# Fitting a nanobody to a THUMP domain

The surface this nanobody covers is a patch where a β-strand runs beside a helix, bordered by a loop and the end of another helix. Leucines and alanines make much of it nonpolar, with arginines scattered among them. It belongs to the THUMP domain of tRNA (guanine(6)-N2)-methyltransferase from Thermus thermophilus.

Target sequence: EALGLRLAHHLVLFRARLLLSREDPLGALERAALALPWPELEGAGSFRVEARREGEHPFTSPEVERRVGEALHRAYGVPVDLKRPAVRVRVDVRGEEAFLGVQL

Starting nanobody: QVQLVESGGGMVQPGGSLRLSCAASGFIDDSDFMSWVRRAPGKGPEWVSVINDEIKFLSYADSVEGRFTISRDNAKNTLYLQMNSLKPEDTALYYCARSLDFGYRDFDYWGQGTQVTVSS

Predicted complex (target, then binder):
């Protein structure tokens, strides 16, 4: 299943797949991220969201990173560190599909 | 406003299977996030799985990935959890729950739970 797939350059544990809403794709990503437990964030010193996109979208990778990062920061209280994060949350967007996970 | 009733629990040997059901009274929308949560003896709640049909969202806890399957039957207003290859560690009271918009941490409706016991 795609949720357990590990990729060659960095191992990413993808935990969820979704179809993005045409009306509010950033909101769909935010709600999906909040619907998942992130045990790596419990007690973490810092984190960041890293978004990768394939295809054309009405939003940018920084917009995804900000929207999901703010949501997880509010939910878990973990500071964001863009240079040396303890935890990297991944959001991969391909066309109308998105995958959420953690870089190992 | 919404009542959730779990059923299908029971006693089963390791390696066995069970299917849990969660019948909803009242309206459950495709846009709702519906979850299974379990509580083992002496432990706090552990999230198991979540589904949202509107965006085709499915996710499972690492401990059950590949063994459990969440699904919905909208015509029957019912949520299911198919549990295969059961282990003693799966012994718990299983609840279905509906998430508020801020995800798995805030549930506005809970069922009473159904007991699953896996014993060798």
């Amino acid at each position: 299943e795609a949720l357990g797939l590990r990729l060659a350059h960095h191992l990413v544990l993808f935990r969820a797949r979704l179809l993005l809403s045409r009306e509010d794709p950033l909101g769909a990503l935010e709600r999906a991220a909040l619907a998942l437990p992130w045990p790596e964030l419990e007690g973490a010193g810092s984190f960041r969201v890293e978004a990768r996109r394939e295809g054309e979208h009405p939003f940018t990778s920084p917009e995804v990173e900000r929207r999901v990062g703010e949501a997880l920061h509010r939910a878990y209280g973990v500071p964001v560190d863009l240079k040396r994060p303890a935890v990297r949350v991944r959001v991969d967007v391909r066309g109308e599909e998105a995958f959420l996970g953690v870089q190992l | 406003q919404v009542q959730l009733v779990e059923s299908g629990g029971g006693m089963v040997q390791p390696g066995g299977s069970l299917r849990l059901s969660c019948a909803a009274s009242g309206f459950i929308d495709d846009s709702d996030f519906m979850s299974w949560v379990r509580r083992a003896p002496g432990k706090g709640p552990e999230w198991v799985s979540v589904i949202n049909d509107e965006i085709k969202f499915l996710s499972y806890a690492d401990s059950v990935e590949g063994r459990f399957t969440i699904s919905r039957d909208n015509a029957k207003n019912t949520l299911y959890l198919q549990m295969n290859s059961l282990k003693p560690e799966d012994t718990a009271l299983y609840y279905c729950a509906r998430s508020l918009d801020f995800g798995y941490r805030d549930f506005d409706y809970w069922g009473q739970g159904t007991q699953v016991t896996v014993s060798s």

Structures and outcomes alike are computed rather than measured, with each effect drawn from a comparison of predicted interfaces. Residues are numbered sequentially along each chain, not by an antibody scheme. Every candidate adds substitutions to the current lead, initially the starting nanobody, and is judged against it.

## Candidate 1: F57W and Y104F

What comes of enlarging an aromatic ring in CDR2 and removing a hydroxyl in CDR3?

The pair is predicted to weaken binding and is dropped. Neither this candidate nor the starting nanobody can be placed reliably on the target, so contacts cannot explain the difference.

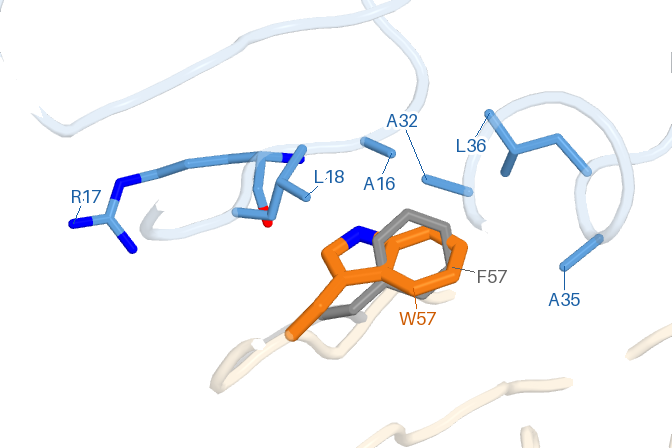
F57W near target A16, L18 and A32, with the old side chain gray, the new one orange and target residues blue. Only one of the repeated predictions is pictured each time, with dashes for its possible hydrogen bonds; the text goes by what most predictions agree on, which may be fewer bonds.

## Candidate 2: S31D and R105A

Does it help to make the binder more negative, adding an acid to CDR1 and removing an arginine from CDR3?

Predicted binding stays about the same, and neither substitution is kept. The binder's position remains uncertain.

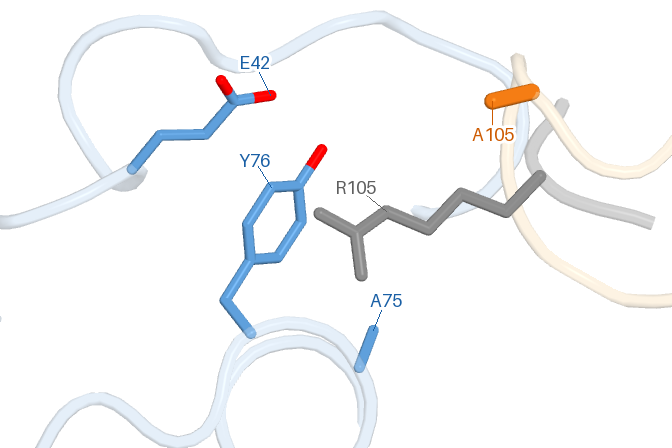
R105A near target E42, A75 and Y76.

## Candidate 3: G103A, Y104F and D106E

How does CDR3 respond to an added methyl, a lost hydroxyl and a longer acid?

These conservative substitutions leave predicted binding essentially unchanged. No dependable binding mode emerges, and the starting nanobody remains the current lead.

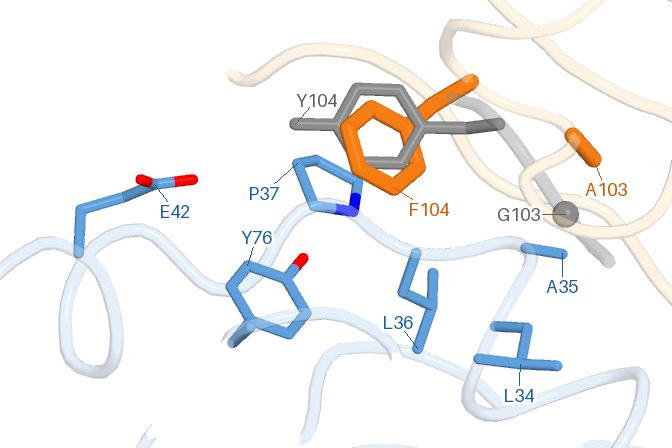
Y104F and G103A beside target L34, A35, L36 and P37.

## Candidate 4: D101G and R105G

What if two charged CDR3 residues become glycine?

The modelled interface deteriorates, so both are set aside. Extra glycines may loosen the loop, but without a trustworthy pose that is conjecture.

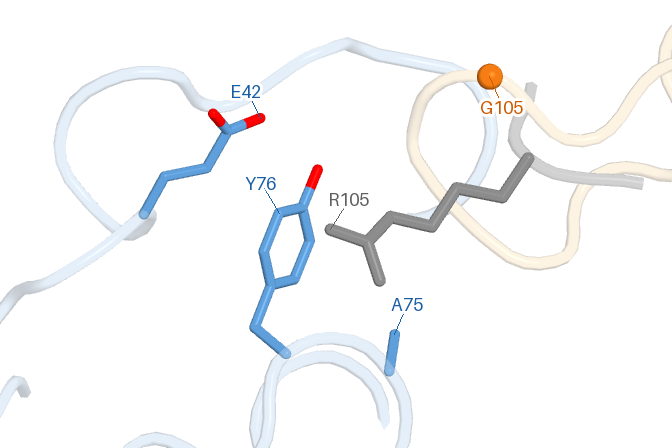
R105G near target E42, A75 and Y76.

## Candidate 5: F33Y and R105W

Do a hydroxyl in CDR1 and a large aromatic in CDR3 suit this surface?

Together they are predicted to weaken binding and are discarded. The placement is again too uncertain to supply a reason.

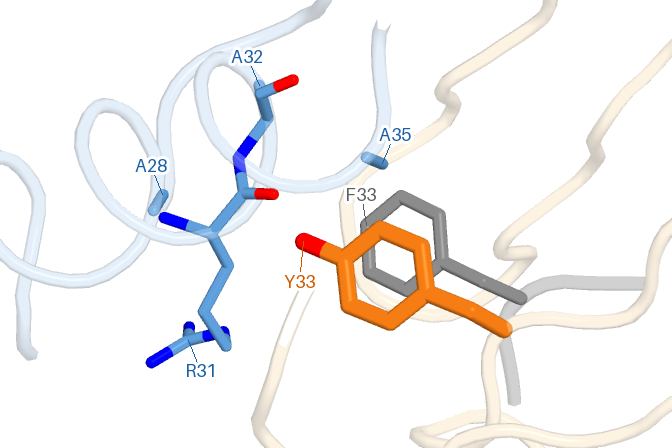
F33Y beside target A28, R31, A32 and A35.

## Candidate 6: D29S, D101E and R105N

What follows from swapping two charges for neutral polar groups while lengthening an acid?

Predicted binding holds roughly level, still with no reliable contacts to interpret. The current lead stays.

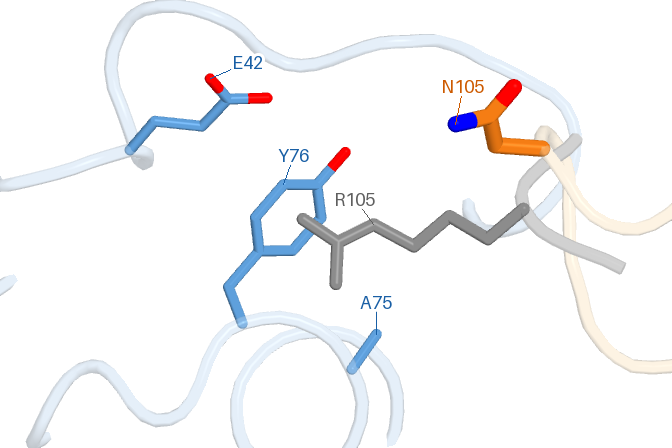
R105N near target E42, A75 and Y76.

## Candidate 7: F57L

What happens when a CDR2 phenylalanine gives way to leucine?

The modelled interface improves greatly, and F57L is carried forward. The binder now adopts a well-defined pose, with its L57 nestled against target L18 on the strand and A32 on the helix.

This lone substitution earns the credit. A smaller, branched side chain probably fits between strand and helix better than a rigid ring, which is consistent with the setback in candidate 1, where tryptophan occupies this position.

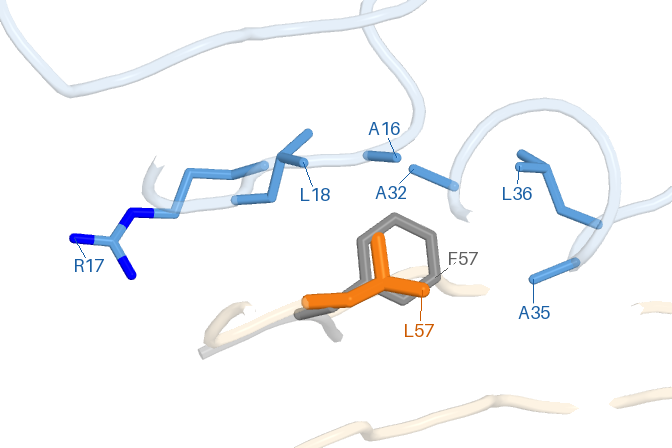
F57L among target A16, L18, A32, A35 and L36.

## Candidate 8: F102G and Y104V

How does the binder fare with two fewer rings in CDR3?

The modelled interface probably deteriorates, and the pair is not adopted. Binder F102 rests on target R31 and L34, whereas G102 makes a backbone hydrogen bond to target A35. Binder V104 keeps the tyrosine's contacts with target L36 and P37, adding packing on A35 and a backbone bond to L34. Binder R105 also reaches target A75. These gains may fail to repay the lost aromatic surface, though the contacts do not settle it.

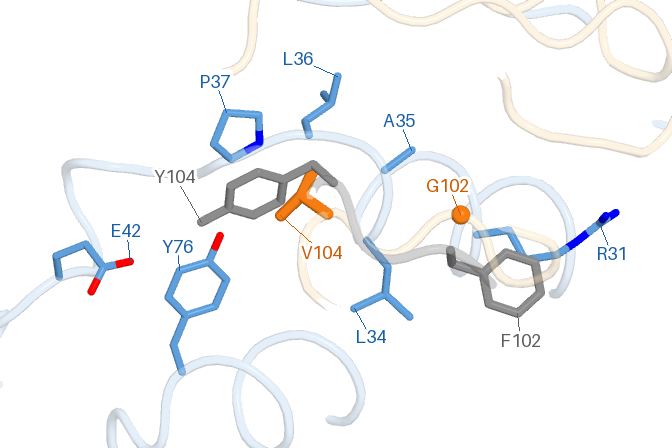
Y104V and F102G beside target R31, L34, A35, L36 and P37.

## Candidate 9: K56L and G103N

What is the effect of a nonpolar replacement in CDR2 alongside a new amide in CDR3?

The combination is predicted to weaken binding and is rejected. Binder position 56 still lies against target L19, and position 103 still only grazes target L34. Binder L58, S59 and Y60 even gain hydrogen bonds to target R6, so the contacts leave the decline unexplained.

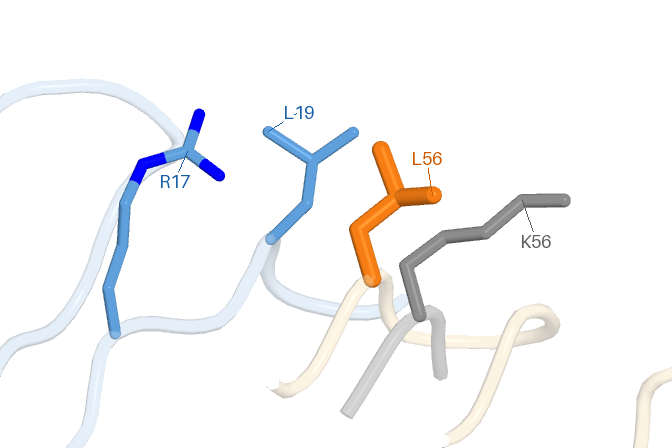
K56L beside target R17 and L19.

## Candidate 10: I55V and F102Q

Does it matter if CDR2 loses a methyl group and a CDR3 ring becomes a polar chain?

Predicted binding is about the same, so the current lead stands. Binder V55 preserves the backbone hydrogen bond to target L19 and touches L18, while binder Q102 leaves target R31 and L34 and merely brushes A75. The pose shifts: among other exchanges, binder E54 loses its salt bridge to target R31, and binder W47 gains a hydrogen bond to the backbone of target A35. Gains and losses plausibly cancel.

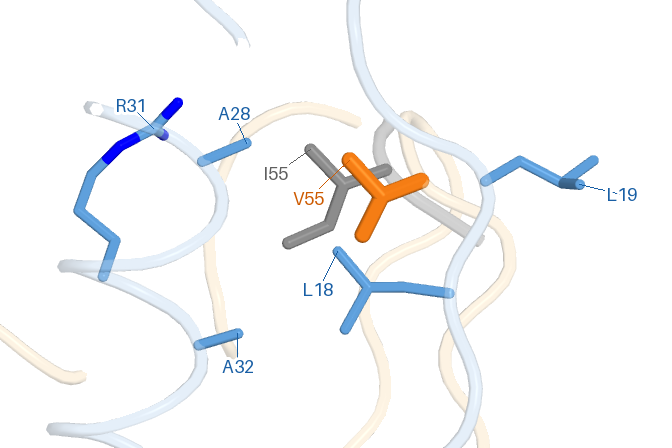
I55V among target L18, L19, A28, R31 and A32.

## Candidate 11: F33D and I55F

What if CDR1 trades a ring for an acid while CDR2 acquires a ring?

The modelled interface deteriorates, and neither substitution is kept. Binder D33 gives up packing on target A35 for a salt bridge to R31. Binder F55 retains the backbone bond to target L19 and spreads over S21, A28 and R31.

Although CDR3 gains contacts, binder E54 and D62 lose their salt bridges to target R31 and R15, and binder W47 leaves target L36. The new interactions seem to displace more useful ones.

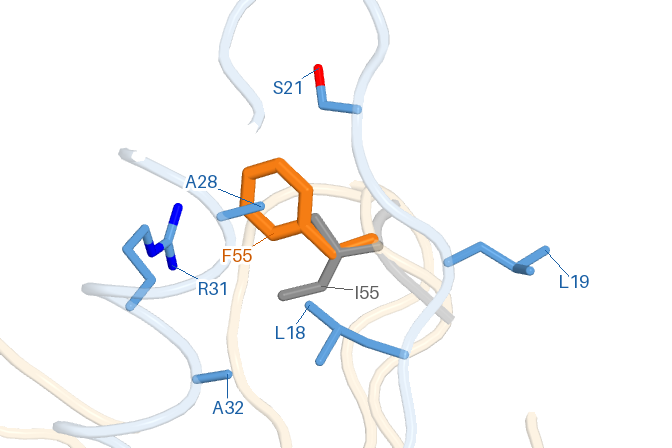
I55F among target L19, S21, A28 and R31.

## Candidate 12: L58I, S59V and F102D

How do two β-branched residues in CDR2 combine with an acid in CDR3?

They are predicted to weaken binding severely and are dropped. In the current lead, binder L58 pairs with the backbone of target R17, binder S59 hydrogen-bonds to the backbone of target R15, and binder F102 covers target R31 and L34. Afterward, no reliable pose remains. Losing the serine hydroxyl or bringing a charge near a leucine could each be costly, but their effects cannot be separated.

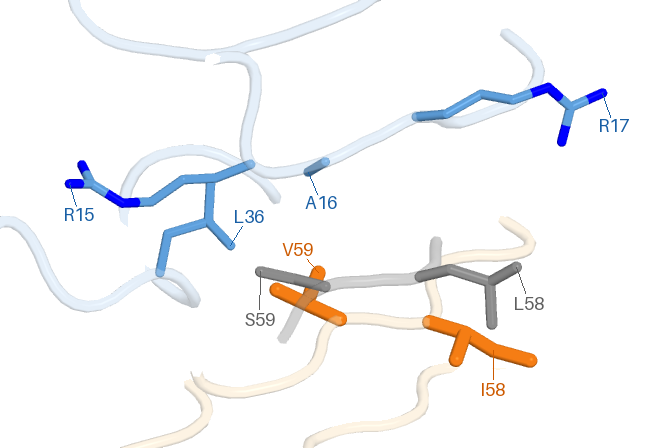
S59V and L58I beside target R15, A16, R17 and L36.

## Candidate 13: L57F and Y104F

What results from restoring phenylalanine at binder position 57 and removing the hydroxyl at 104?

The modelled interface deteriorates sharply, so the current lead is retained. Binder F104 contacts target L36 and P37 just as tyrosine does. Binder F57 touches more than leucine does, adding target A16, A35 and L36. However, binder L58 loses its backbone bond to target R17, and binder D62 and W47 lose their holds on target R15 and L36.

Given candidate 7, the ring at 57 is the likely cause, perhaps because it wedges CDR2 away from the strand.

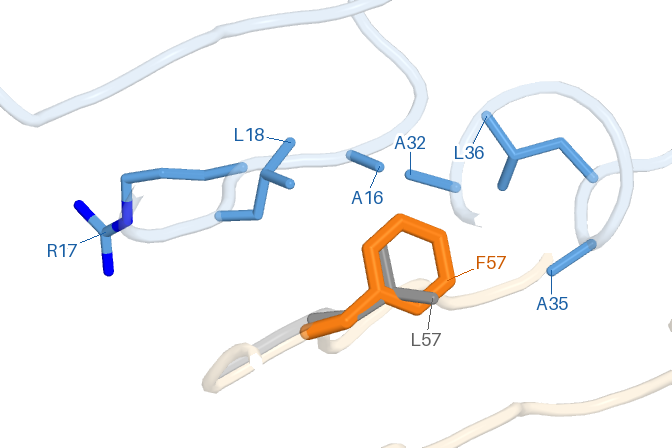
L57F among target A16, R17, L18, A32, A35 and L36.

## Candidate 14: I55M

Can methionine stand in for isoleucine in CDR2?

This substitution is predicted to weaken binding greatly and is discarded. Binder I55 makes a backbone hydrogen bond to target L19, whereas with M55 the binder has no dependable placement. Since valine is tolerated in candidate 10 and phenylalanine accompanies a decline in candidate 11, β-branching may help hold this backbone extended for pairing.

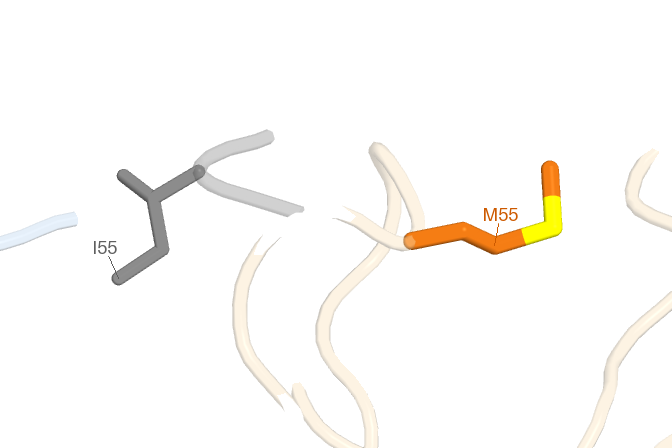
I55M, with the old binder laid onto the new pose and no target residue close enough to draw.

## Candidate 15: K56G and F102G

What happens when CDR2 and CDR3 each lose a large side chain?

The modelled interface improves, and this becomes the current lead. Binder K56 leans on target L19 and binder F102 on target R31 and L34, whereas the glycines only skim the strand and helix. Reduced contact does not itself explain a gain, though the loops may settle more easily. F102G also appears in candidate 8 with a different partner, and neither candidate isolates it.

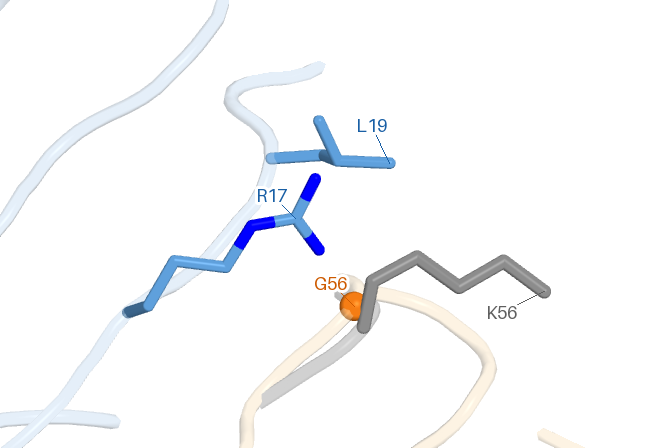
K56G beside target R17 and L19.

## Candidate 16: G103R and D106N

How does a more positive CDR3 fare?

The pair is predicted to strengthen binding slightly and is carried forward. Binder R103 packs against target L34, which glycine hardly reaches, and binder Y104 gains a backbone hydrogen bond to the same residue. Arginine's long aliphatic stem may suit the leucine. Binder position 106 has no lasting contact before or after, although removing its charge could contribute.

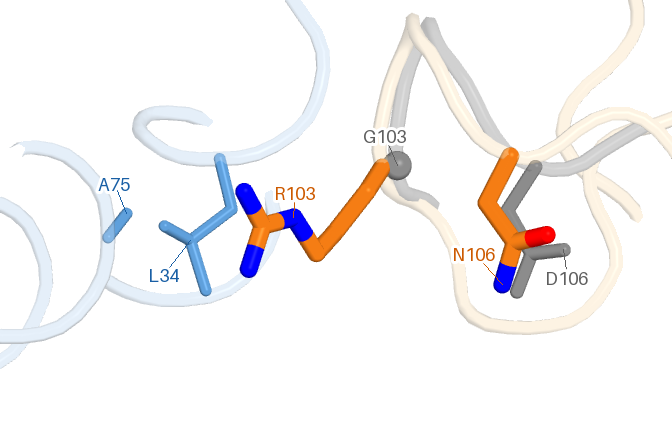
G103R and D106N with target L34 and A75.

## Candidate 17: S99L and Y104V

What comes of enlarging one CDR3 side chain and shrinking another?

The modelled interface improves slightly, and both substitutions join the current lead. Binder L99 reaches target A35, a nonpolar contact that serine lacks. Binder V104 preserves the backbone bond to target L34 and the packing on A35, L36 and P37, so the ring appears dispensable here. The new leucine contact may outweigh binder W47 slipping off target L36.

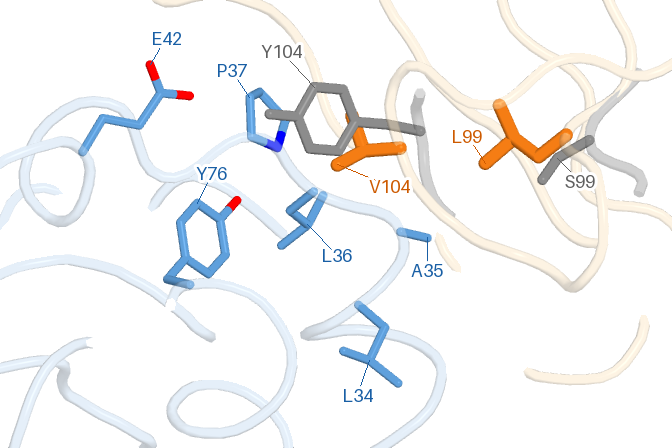
Y104V and S99L beside target L34, A35, L36 and P37.

## Candidate 18: L100K, R105G and F107Y

What if CDR3's positive charge at 105 moves to 100, and the ring at 107 gains a hydroxyl?

The three are predicted to strengthen binding and are kept. Binder R105's salt bridge to target E42 disappears, and none of the new residues holds a steady contact. The gains lie elsewhere: binder W47 and S59 meet target L36, and binder R103 meets target A75. An indirect adjustment of the fit is plausible, with no single substitution identifiable as its cause.

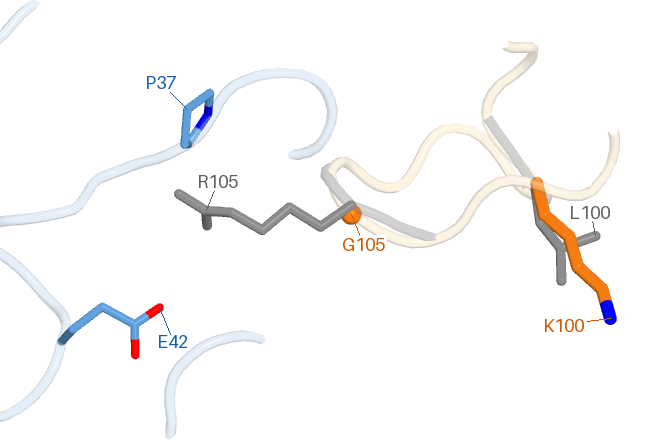
R105G and L100K with target P37 and E42.

## The resulting nanobody

Candidate 18 is the best design overall and is predicted to bind far more strongly than the start. It carries K56G, F57L, S99L, L100K, F102G, G103R, Y104V, R105G, D106N and F107Y.

Final sequence: QVQLVESGGGMVQPGGSLRLSCAASGFIDDSDFMSWVRRAPGKGPEWVSVINDEIGLLSYADSVEGRFTISRDNAKNTLYLQMNSLKPEDTALYYCARLKDGRVGNYDYWGQGTQVTVSS

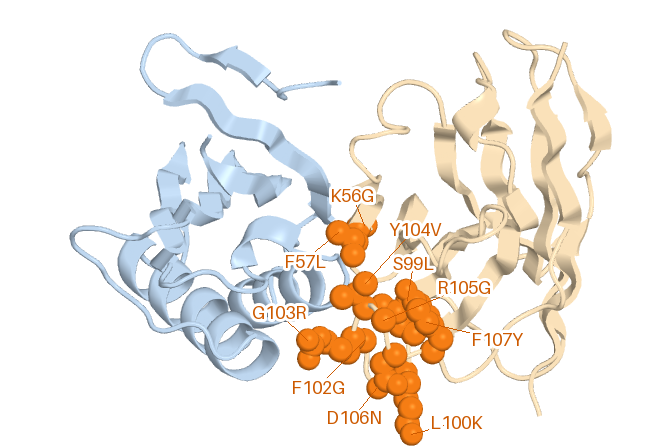
The whole final complex, with the target pale blue, the binder pale orange and side chains that differ from the start as orange spheres.

## What this target wants from a binder

The predictions favor a CDR2 that pairs with the target's strand. The backbones of binder I55 and L58 bond to target L19 and R17, and binder S59 bonds to the backbone of target R15. The clearest preferences are leucine at binder position 57, against target L18 and A32, and a β-branched residue at 55. Acids at binder positions 54 and 62 flank this stretch with salt bridges to target R31 and R15.

Over target L34 through P37, the models favor nonpolar packing from binder F33, W47, L99 and V104, with V104 also bonding to the target backbone. The long side chain of binder R103 spans target L34 and A75. Binder positions 56, 102 and 105 can do without side chains in the combinations retained.

The predictions argue against aromatics at binder position 57 and methionine at 55. Less specifically, they also disfavor the combinations that put phenylalanine at 55 or alter 58 and 59. Extra contacts are a poor trade in these models when they cost the pairing along the strand.